The starting design was a nanobody that laid all three CDR loops against a largely helical surface of the UPF0342 protein BT9727_0768 from Bacillus thuringiensis subsp. konkukian. All structures and binding changes here were computed, not measured.

Target: MTKNIHDVAYELQKAIAENDDFKTLKESYAAVQADAASKNLFDEFRTMQLSLQQKMMQGQEITEEDNQQAQEVVVRIQQDAKITKLMETEQRLNVVIGDVNKIIMKPLEELYSAQQQA

Starting nanobody: QGQLVESGGGLVQPGGSLRLSCADAGSLFVLFNVGWYRQAPGKERELVARIDLLGRTDYADFVKGRFTISRDNAKSTLYLQMNSLKPEDTAMYYCAKGFWGGPDPSGGYWGQGTRVTVSA

Co-folded model of the target and the binder:
């Protein structure tokens, strides 16, 4: 009640920046960016994923060619040690951030749930 | 579309086994991180196991080696082998999927669930 919400948010930002998973993410990201083959493959993967997500959101058909292309790219991703380490560390951090978001949203979720039950 | 359909639930005695399946009738299964969640009556939904697009697995602590998650990308199907079942495993079991780098799979695409009941 006496805490300033923005001050607490900045403390959270600092905690995220000092988090071990974030530090590992920074290192693994730099390793990918420093290797041209890994960087190009990861960029290909991200570009493909974004394009396919946009097709799905726009209601466009995902073709068999799209599925085959996705499978071929993922196989190459699975064989790249720098990219797979990057993806692991990003996934771990995403879990942490997701947990934080759930905590932040809890008061609103409880308010809206109580109104529907009332 | 992102339709996930679970099957394989049922009634089983303690110590028994079940194999759950989740067929992804949608597209792009290979790009998703996928997982199993469960919800017992009056409880919050909780992670059971997940397997990412790289094949790496994570299990909830309560699994204690009893369950095995796997995926078959050629069949767009996720599996959960459940052994040594206990009454506390009774729940509705859901599969879920989400793109890598996106939000927690709990906010992604979900199936309608399959019921598992473990009773003497």
């Amino acid at each position: 009640m006496t805490k300033n919400i923005h001050d607490v948010a900045y403390e959270l930002q600092k905690a995220i920046a000092e988090n071990d998973d974030f530090k590992t993410l920074k290192e693994s990201y730099a390793a990918v960016q420093a290797d041209a083959a890994s960087k190009n493959l990861f960029d290909e993967f991200r570009t493909m994923q974004l394009s396919l997500q946009q097709k799905m959101m726009q209601g466009q058909e995902i073709t068999e060619e799209d599925n085959q292309q996705a499978q071929e790219v993922v196989v190459r991703i699975q064989q790249d040690a720098k990219i797979t380490k990057l993806m692991e560390t990003e996934q771990r951090l995403n879990v942490v951030i997701g947990d934080v978001n759930k905590i932040i949203m809890k008061p609103l979720e409880e308010l809206y749930s109580a109104q529907q039950q009332a | 579309q992102g339709q996930l359909v679970e099957s394989g639930g049922g009634l089983v005695q303690p110590g028994g086994s079940l194999r759950l399946s989740c067929a992804d009738a949608g597209s792009l299964f290979v790009l998703f991180n996928v997982g199993w969640y469960r919800q017992a009556p009056g409880k919050e939904r909780e992670l059971v196991a997940r397997i990412d697009l790289l094949g790496r697995t994570d299990y909830a602590d309560f699994v204690k080696g009893r369950f095995t998650i796997s995926r078959d990308n050629a069949k767009s199907t996720l599996y959960l082998q459940m052994n040594s079942l206990k009454p506390e495993d009774t729940a509705m079991y859901y599969c879920a999927k989400g793109f890598w780098g996106g939000p927690d799979p709990s906010g992604g695409y979900w199936g309608q669930g399959t019921r598992v009941t473990v009773s003497a």

Numbering is sequential along each chain, not by an antibody scheme. In CDR1, Leu28 lay against target Leu52, Ile62 and Asn67. In CDR2, Leu53 and Leu54 met target Met87. In CDR3, Phe99 covered target Gln49, Gln53 and Met56, while Trp100 sat in a pocket formed by target Phe42, Phe45, Arg46, Met87 and Glu90.

Each candidate carried substitutions in the parent, the best nanobody so far.

## Candidate 1

With leucine 31 changed to valine, phenylalanine 99 to isoleucine and serine 106 to glutamate, predicted affinity fell sharply. Leu31 had touched target Met48 and Ala70, whereas Ser106 had no steady partner. Shrinking two packing residues may have hurt, but no reliable pose emerged to confirm it.

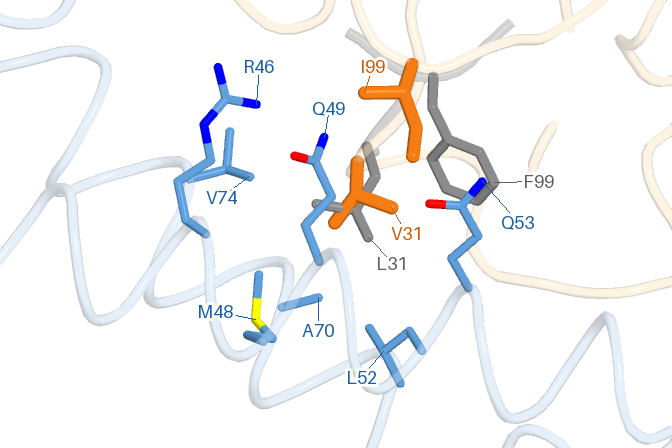
Leucine 31 to valine and phenylalanine 99 to isoleucine, old side chains gray and new orange, near target Met48 and Gln53 in blue. Throughout, dashed lines are the polar contacts of just the one model drawn; the description keeps to bonds found in a majority of the models.

## Candidate 2

Leucine 53 to proline, phenylalanine 99 to tryptophan and tryptophan 100 to tyrosine together lowered computed binding. Trp99 kept the old ring's partners, but Pro53 lost the leucine's packing on target Phe45, Val74 and Met87, and Tyr100 engaged less of the pocket. Those losses probably contributed.

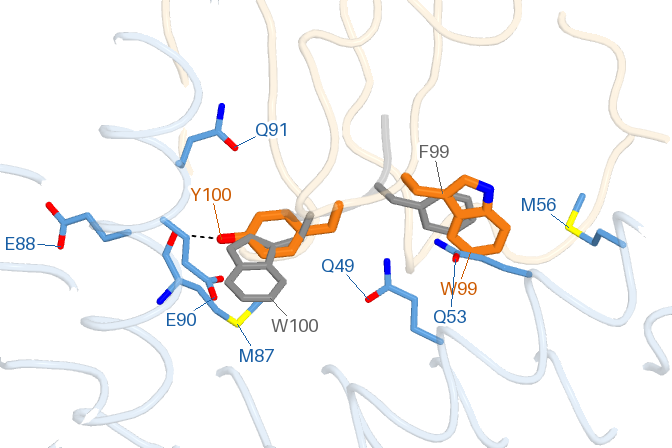
Tryptophan 100 to tyrosine and phenylalanine 99 to tryptophan, near target Gln49 and Met87.

## Candidate 3

Asparagine 33 to proline with tryptophan 100 to tyrosine was predicted to impair binding severely. Proline cannot reproduce Asn33's hydrogen bond to target Gln91 and might distort the loop, though without a trustworthy pose the cause stayed uncertain.

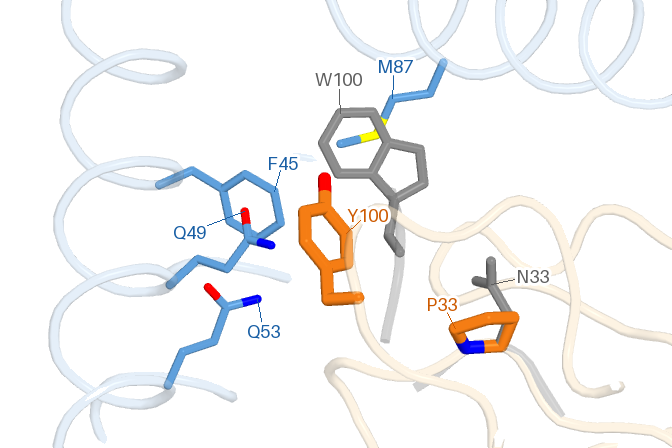
Tryptophan 100 to tyrosine and asparagine 33 to proline, with the old binder overlaid on the new pose and target Phe45 and Gln49 shown.

## Candidate 4

Changing arginine 56 to serine and glycine 102 to valine left predicted affinity about level. Ser56 gave up a salt bridge to target Glu88, and Val102 found no steady partner, suggesting that the bridge was dispensable.

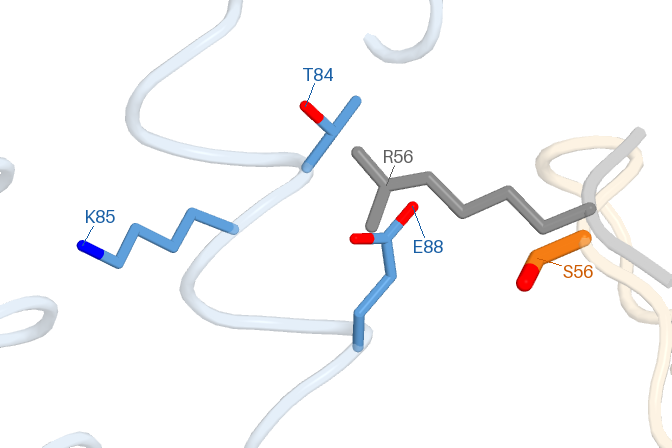
Arginine 56 to serine, beside target Thr84 and Glu88.

## Candidate 5

Arginine 56 to serine with tryptophan 100 to phenylalanine scarcely moved computed binding. Phe100 left the pocket to lie against target Gln49 and Gln53. A new hydrogen bond from binder Asp52 to target Gln91 may have compensated.

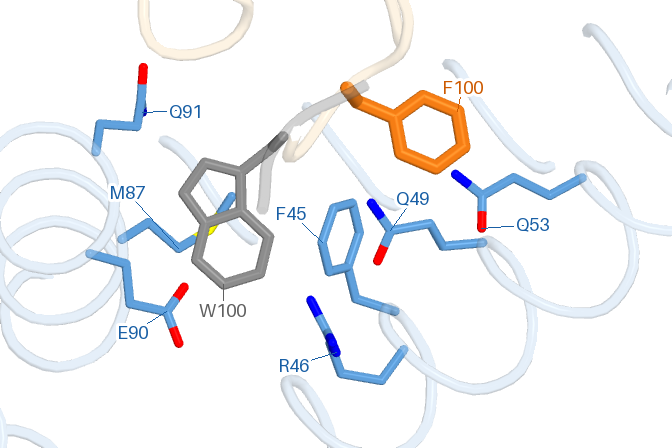
Tryptophan 100 to phenylalanine, near target Phe45, Gln49 and Gln53.

## Candidate 6

With phenylalanine 99 changed to tryptophan and proline 103 to phenylalanine, predicted affinity rose, and this candidate became the parent. The larger ring at 99 added target Leu52. Where Pro103 had lacked a steady contact, Phe103 lay on target Glu90, Leu93, Asn94 and Ile97. Both rings plausibly helped by covering nonpolar surface.

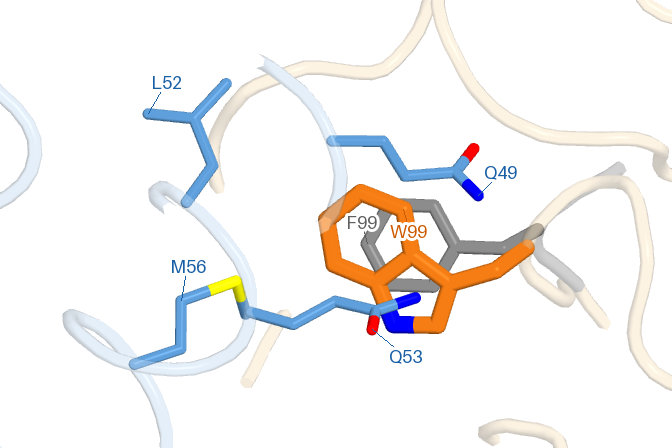
Phenylalanine 99 to tryptophan, against target Leu52 and Met56.

## Candidate 7

Arginine 50 to tyrosine plus glycine 102 to isoleucine roughly matched the parent in silico. Tyr50 hydrogen-bonded to target Gln91, but position 102 lost its backbone hydrogen bond to target Asn94, and binder Phe103 shed much of its packing. Gains and losses apparently cancelled.

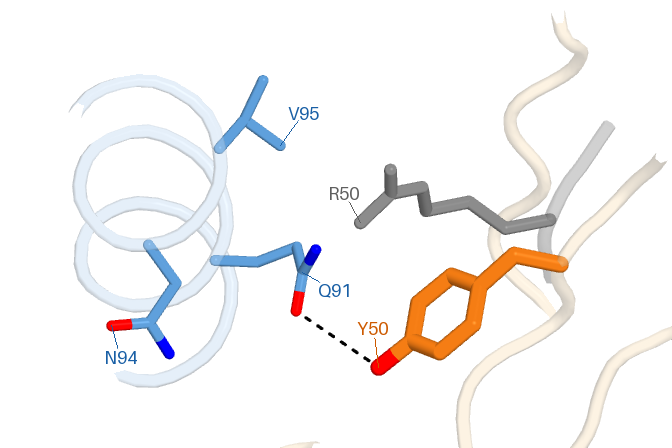
Arginine 50 to tyrosine, near target Gln91 and Asn94.

## Candidate 8

After leucine 54 to valine, aspartate 58 to asparagine and tryptophan 100 to phenylalanine, computed binding went up, and all three were kept. Val54 lost target Met87, and Asn58 made no steady contact. This time Phe100 stayed in the pocket, adding a backbone hydrogen bond to target Arg46, while binder Gly101 gained one to target Glu90. The smaller ring may have let the loop settle, although its effect was not isolated.

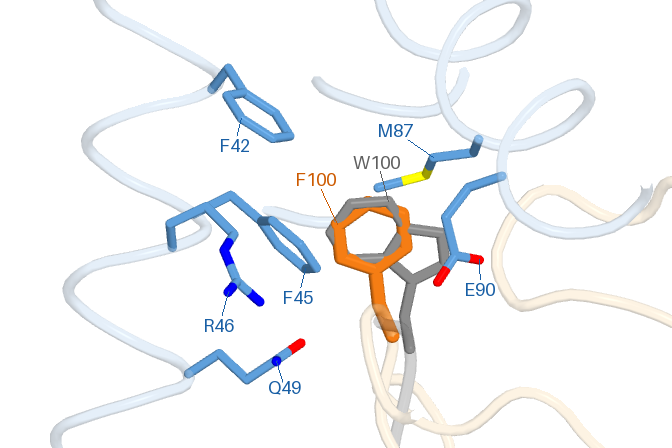
Tryptophan 100 to phenylalanine, among target Phe42, Phe45 and Arg46.

## Candidate 9

Arginine 56 to serine with phenylalanine 100 to tyrosine gave slightly higher predicted affinity and a new parent. Tyr100 preserved the ring packing and added a hydrogen bond to target Glu90, a natural partner for a hydroxyl. The Ser56 backbone bonded to target Gln91. Either could account for the small gain.

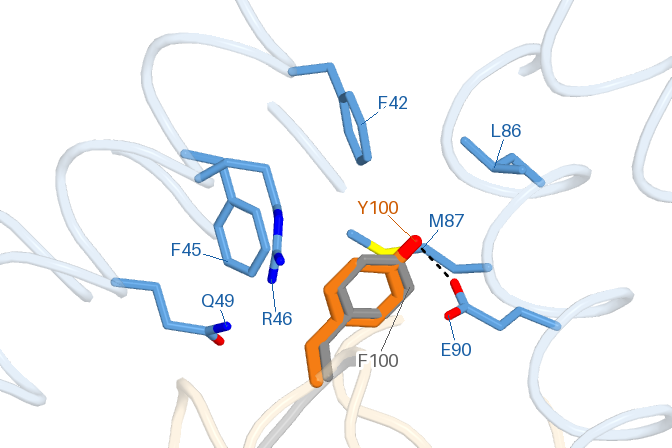
Phenylalanine 100 to tyrosine, near target Phe45 and Glu90.

## Candidate 10

Leucine 53 to isoleucine and tyrosine 100 to phenylalanine left computed binding essentially unchanged. Ile53 kept target Phe45 and Met87, and Phe100 lost only the hydrogen bond to target Glu90. The ring therefore seemed more important than its hydroxyl.

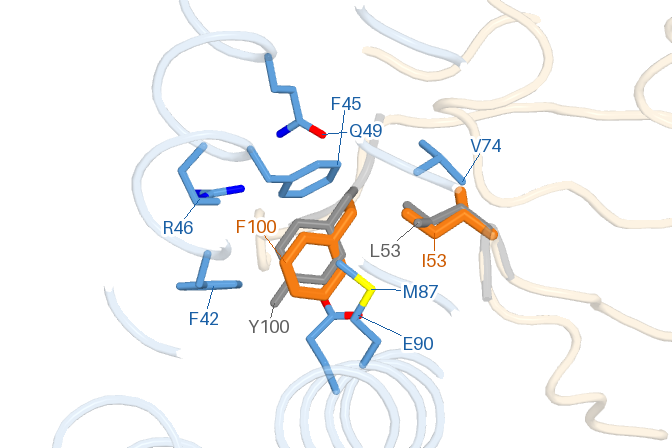
Tyrosine 100 to phenylalanine and leucine 53 to isoleucine, around target Phe45 and Met87.

## Candidate 11

Serine 27 to asparagine, serine 56 to lysine and tryptophan 99 to leucine sent predicted affinity far lower. Asn27 still touched target Ile62, and Lys56 formed a salt bridge with target Glu88, but Leu99 held only target Gln53. Binder Leu28 and Leu31 also lost contacts, hinting that the broad ring had helped seat CDR1.

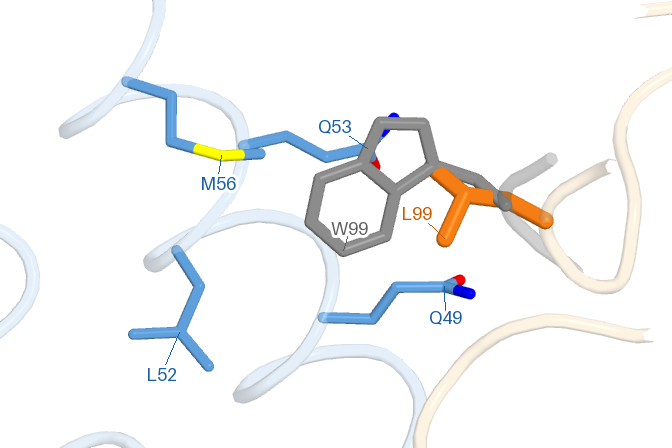
Tryptophan 99 to leucine, near target Leu52 and Gln53.

## Candidate 12

Arginine 50 to tyrosine with tryptophan 99 to leucine slightly underperformed the parent in silico. Leu99 again reached only target Gln53. Tyr50 traded a hydrogen bond to target Asn94 for packing on Gln91 and Val95, perhaps softening the loss. The cost of Leu99 seemed to depend on the accompanying substitutions.

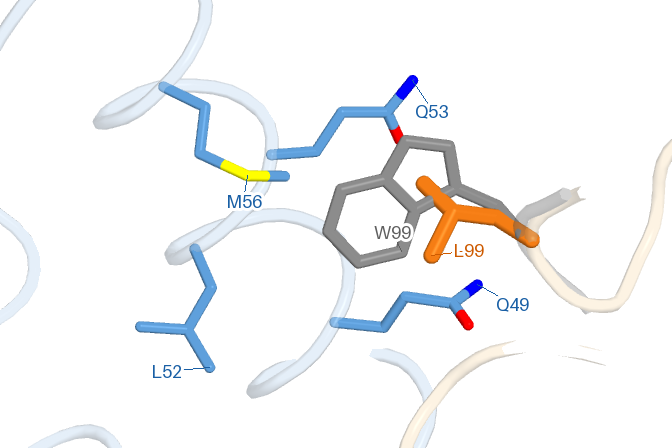
Tryptophan 99 to leucine, with target Gln49, Gln53 and Met56.

## Candidate 13

With aspartate 52 changed to asparagine, valine 54 to leucine and phenylalanine 103 to valine, computed binding went down. Asn52 hydrogen-bonded to target Gln91 and Leu54 added target Glu88, but Val103 merely grazed target Asn94. Uncovering target Leu93 and Ile97 was the likeliest cost.

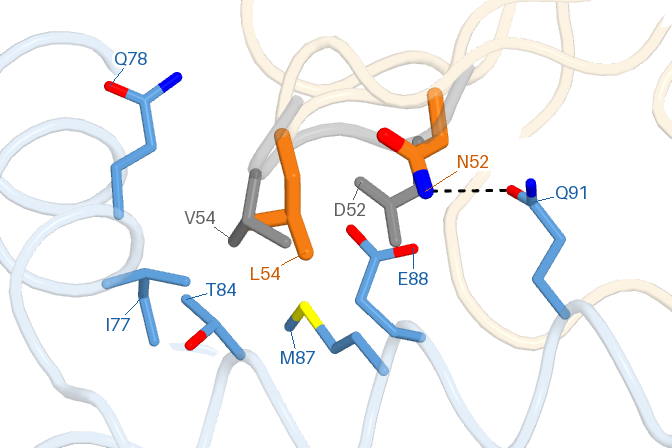
Valine 54 to leucine and aspartate 52 to asparagine, near target Glu88 and Gln91.

## Candidate 14

Serine 27 to phenylalanine with leucine 28 to serine was predicted to impair binding. Both new residues engaged target Asn67, but Ser28 abandoned the leucine's packing on target Leu52 and Ile62. An added hydrogen bond apparently could not replace that hydrophobic contact.

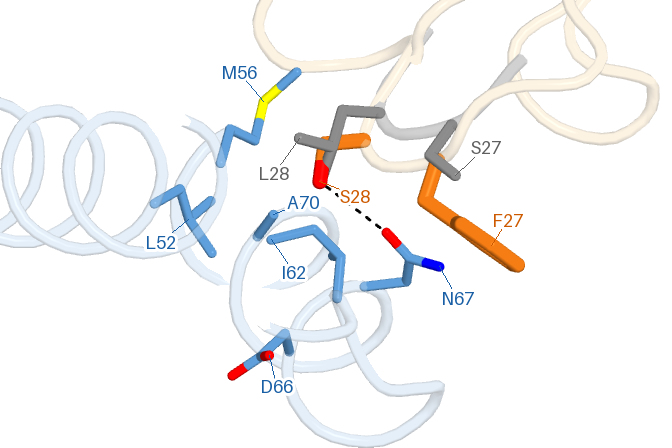
Leucine 28 to serine and serine 27 to phenylalanine, near target Ile62 and Asn67.

## Candidate 15

After leucine 53 to asparagine and asparagine 58 to tyrosine, predicted affinity held about steady. Asn53 kept the backbone hydrogen bond to target Gln78 but lost its packing, while Tyr58 gained target Val95. Either these offset each other or packing at 53 mattered little.

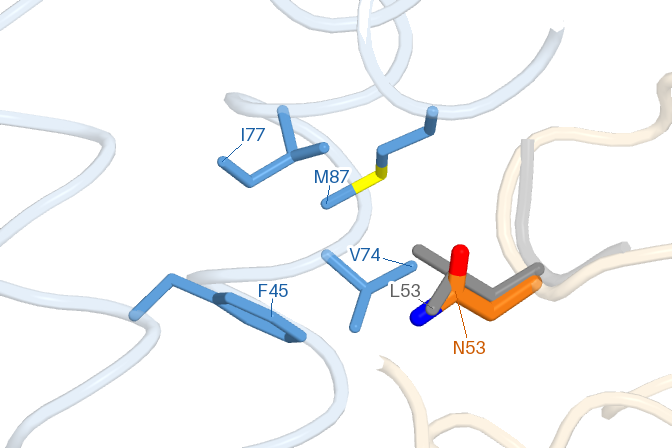
Leucine 53 to asparagine, near target Phe45 and Met87.

## Candidate 16

Leucine 53 to tyrosine with tryptophan 99 to methionine drove computed binding steeply down. Tyr53 retained the leucine's contacts, but Met99 had no steady partner and the pose shifted. A flexible chain was probably a poor replacement for the flat ring.

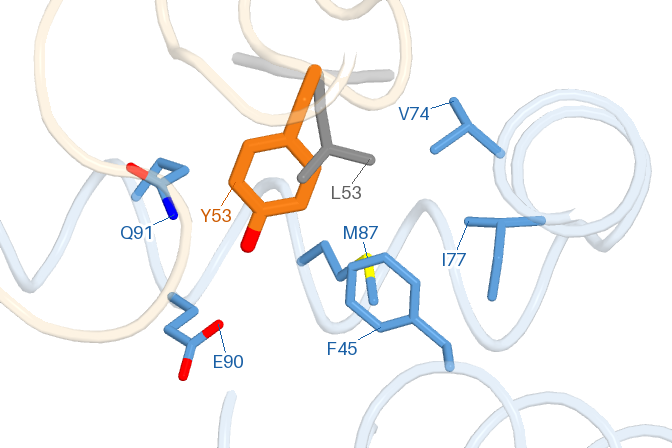
Leucine 53 to tyrosine, near target Phe45 and Met87.

## Candidate 17

With serine 27 changed to tyrosine and leucine 28 to glutamine, predicted affinity fell. Tyr27 touched target Asn67 instead of Ile62. Gln28 kept only target Ile62, losing Leu52 and the backbone hydrogen bond to Asn67. Again, a polar residue at 28 seemed ill suited.

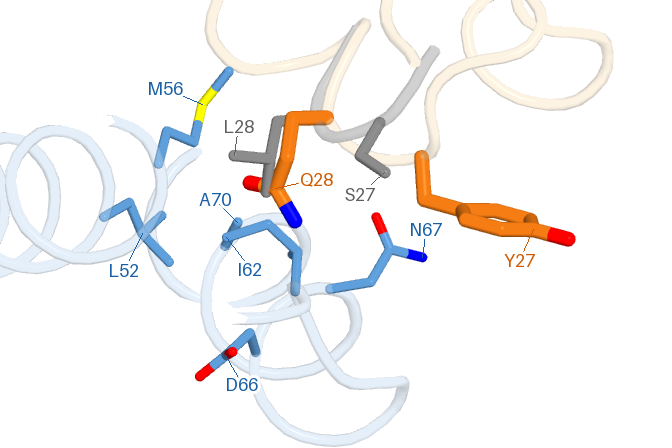
Leucine 28 to glutamine and serine 27 to tyrosine, near target Leu52, Ile62 and Asn67.

## The final design

Candidate 9 was the best overall, with far higher predicted affinity than the start and a confidently modelled interface. It carried Val54, Ser56, Asn58, Trp99, Tyr100 and Phe103.

Final nanobody: QGQLVESGGGLVQPGGSLRLSCADAGSLFVLFNVGWYRQAPGKERELVARIDLVGSTNYADFVKGRFTISRDNAKSTLYLQMNSLKPEDTAMYYCAKGWYGGFDPSGGYWGQGTRVTVSA

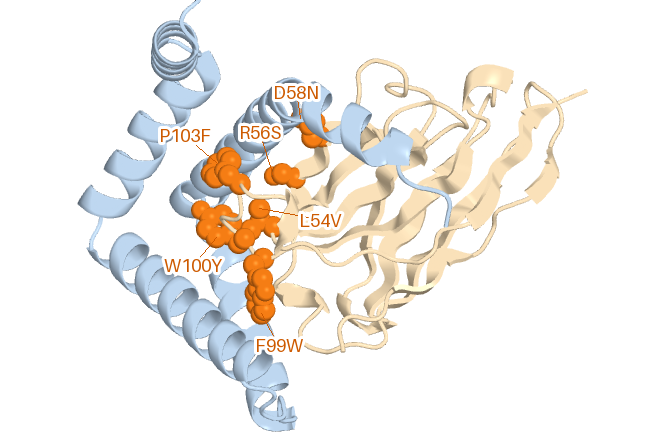
The final complex, target pale blue and binder pale orange, with substituted side chains as orange spheres.

Because substitutions always came in groups, individual preferences remain inferences. The predictions favored an aromatic CDR3: tryptophan at 99 across target Gln49, Leu52, Gln53 and Met56, tyrosine or phenylalanine at 100 in the pocket by target Phe45, and phenylalanine at 103 over target Leu93 and Ile97. They also favored leucine at binder positions 28 and probably 31, while Gly102 offered a backbone hydrogen bond to target Asn94.

CDR2 was more tolerant, and a salt bridge to target Glu88 appeared unnecessary. The predictions argued against nonaromatic residues at binder position 99, a small side chain at 103, polar residues at 28 and, less certainly, proline at 33 or 53.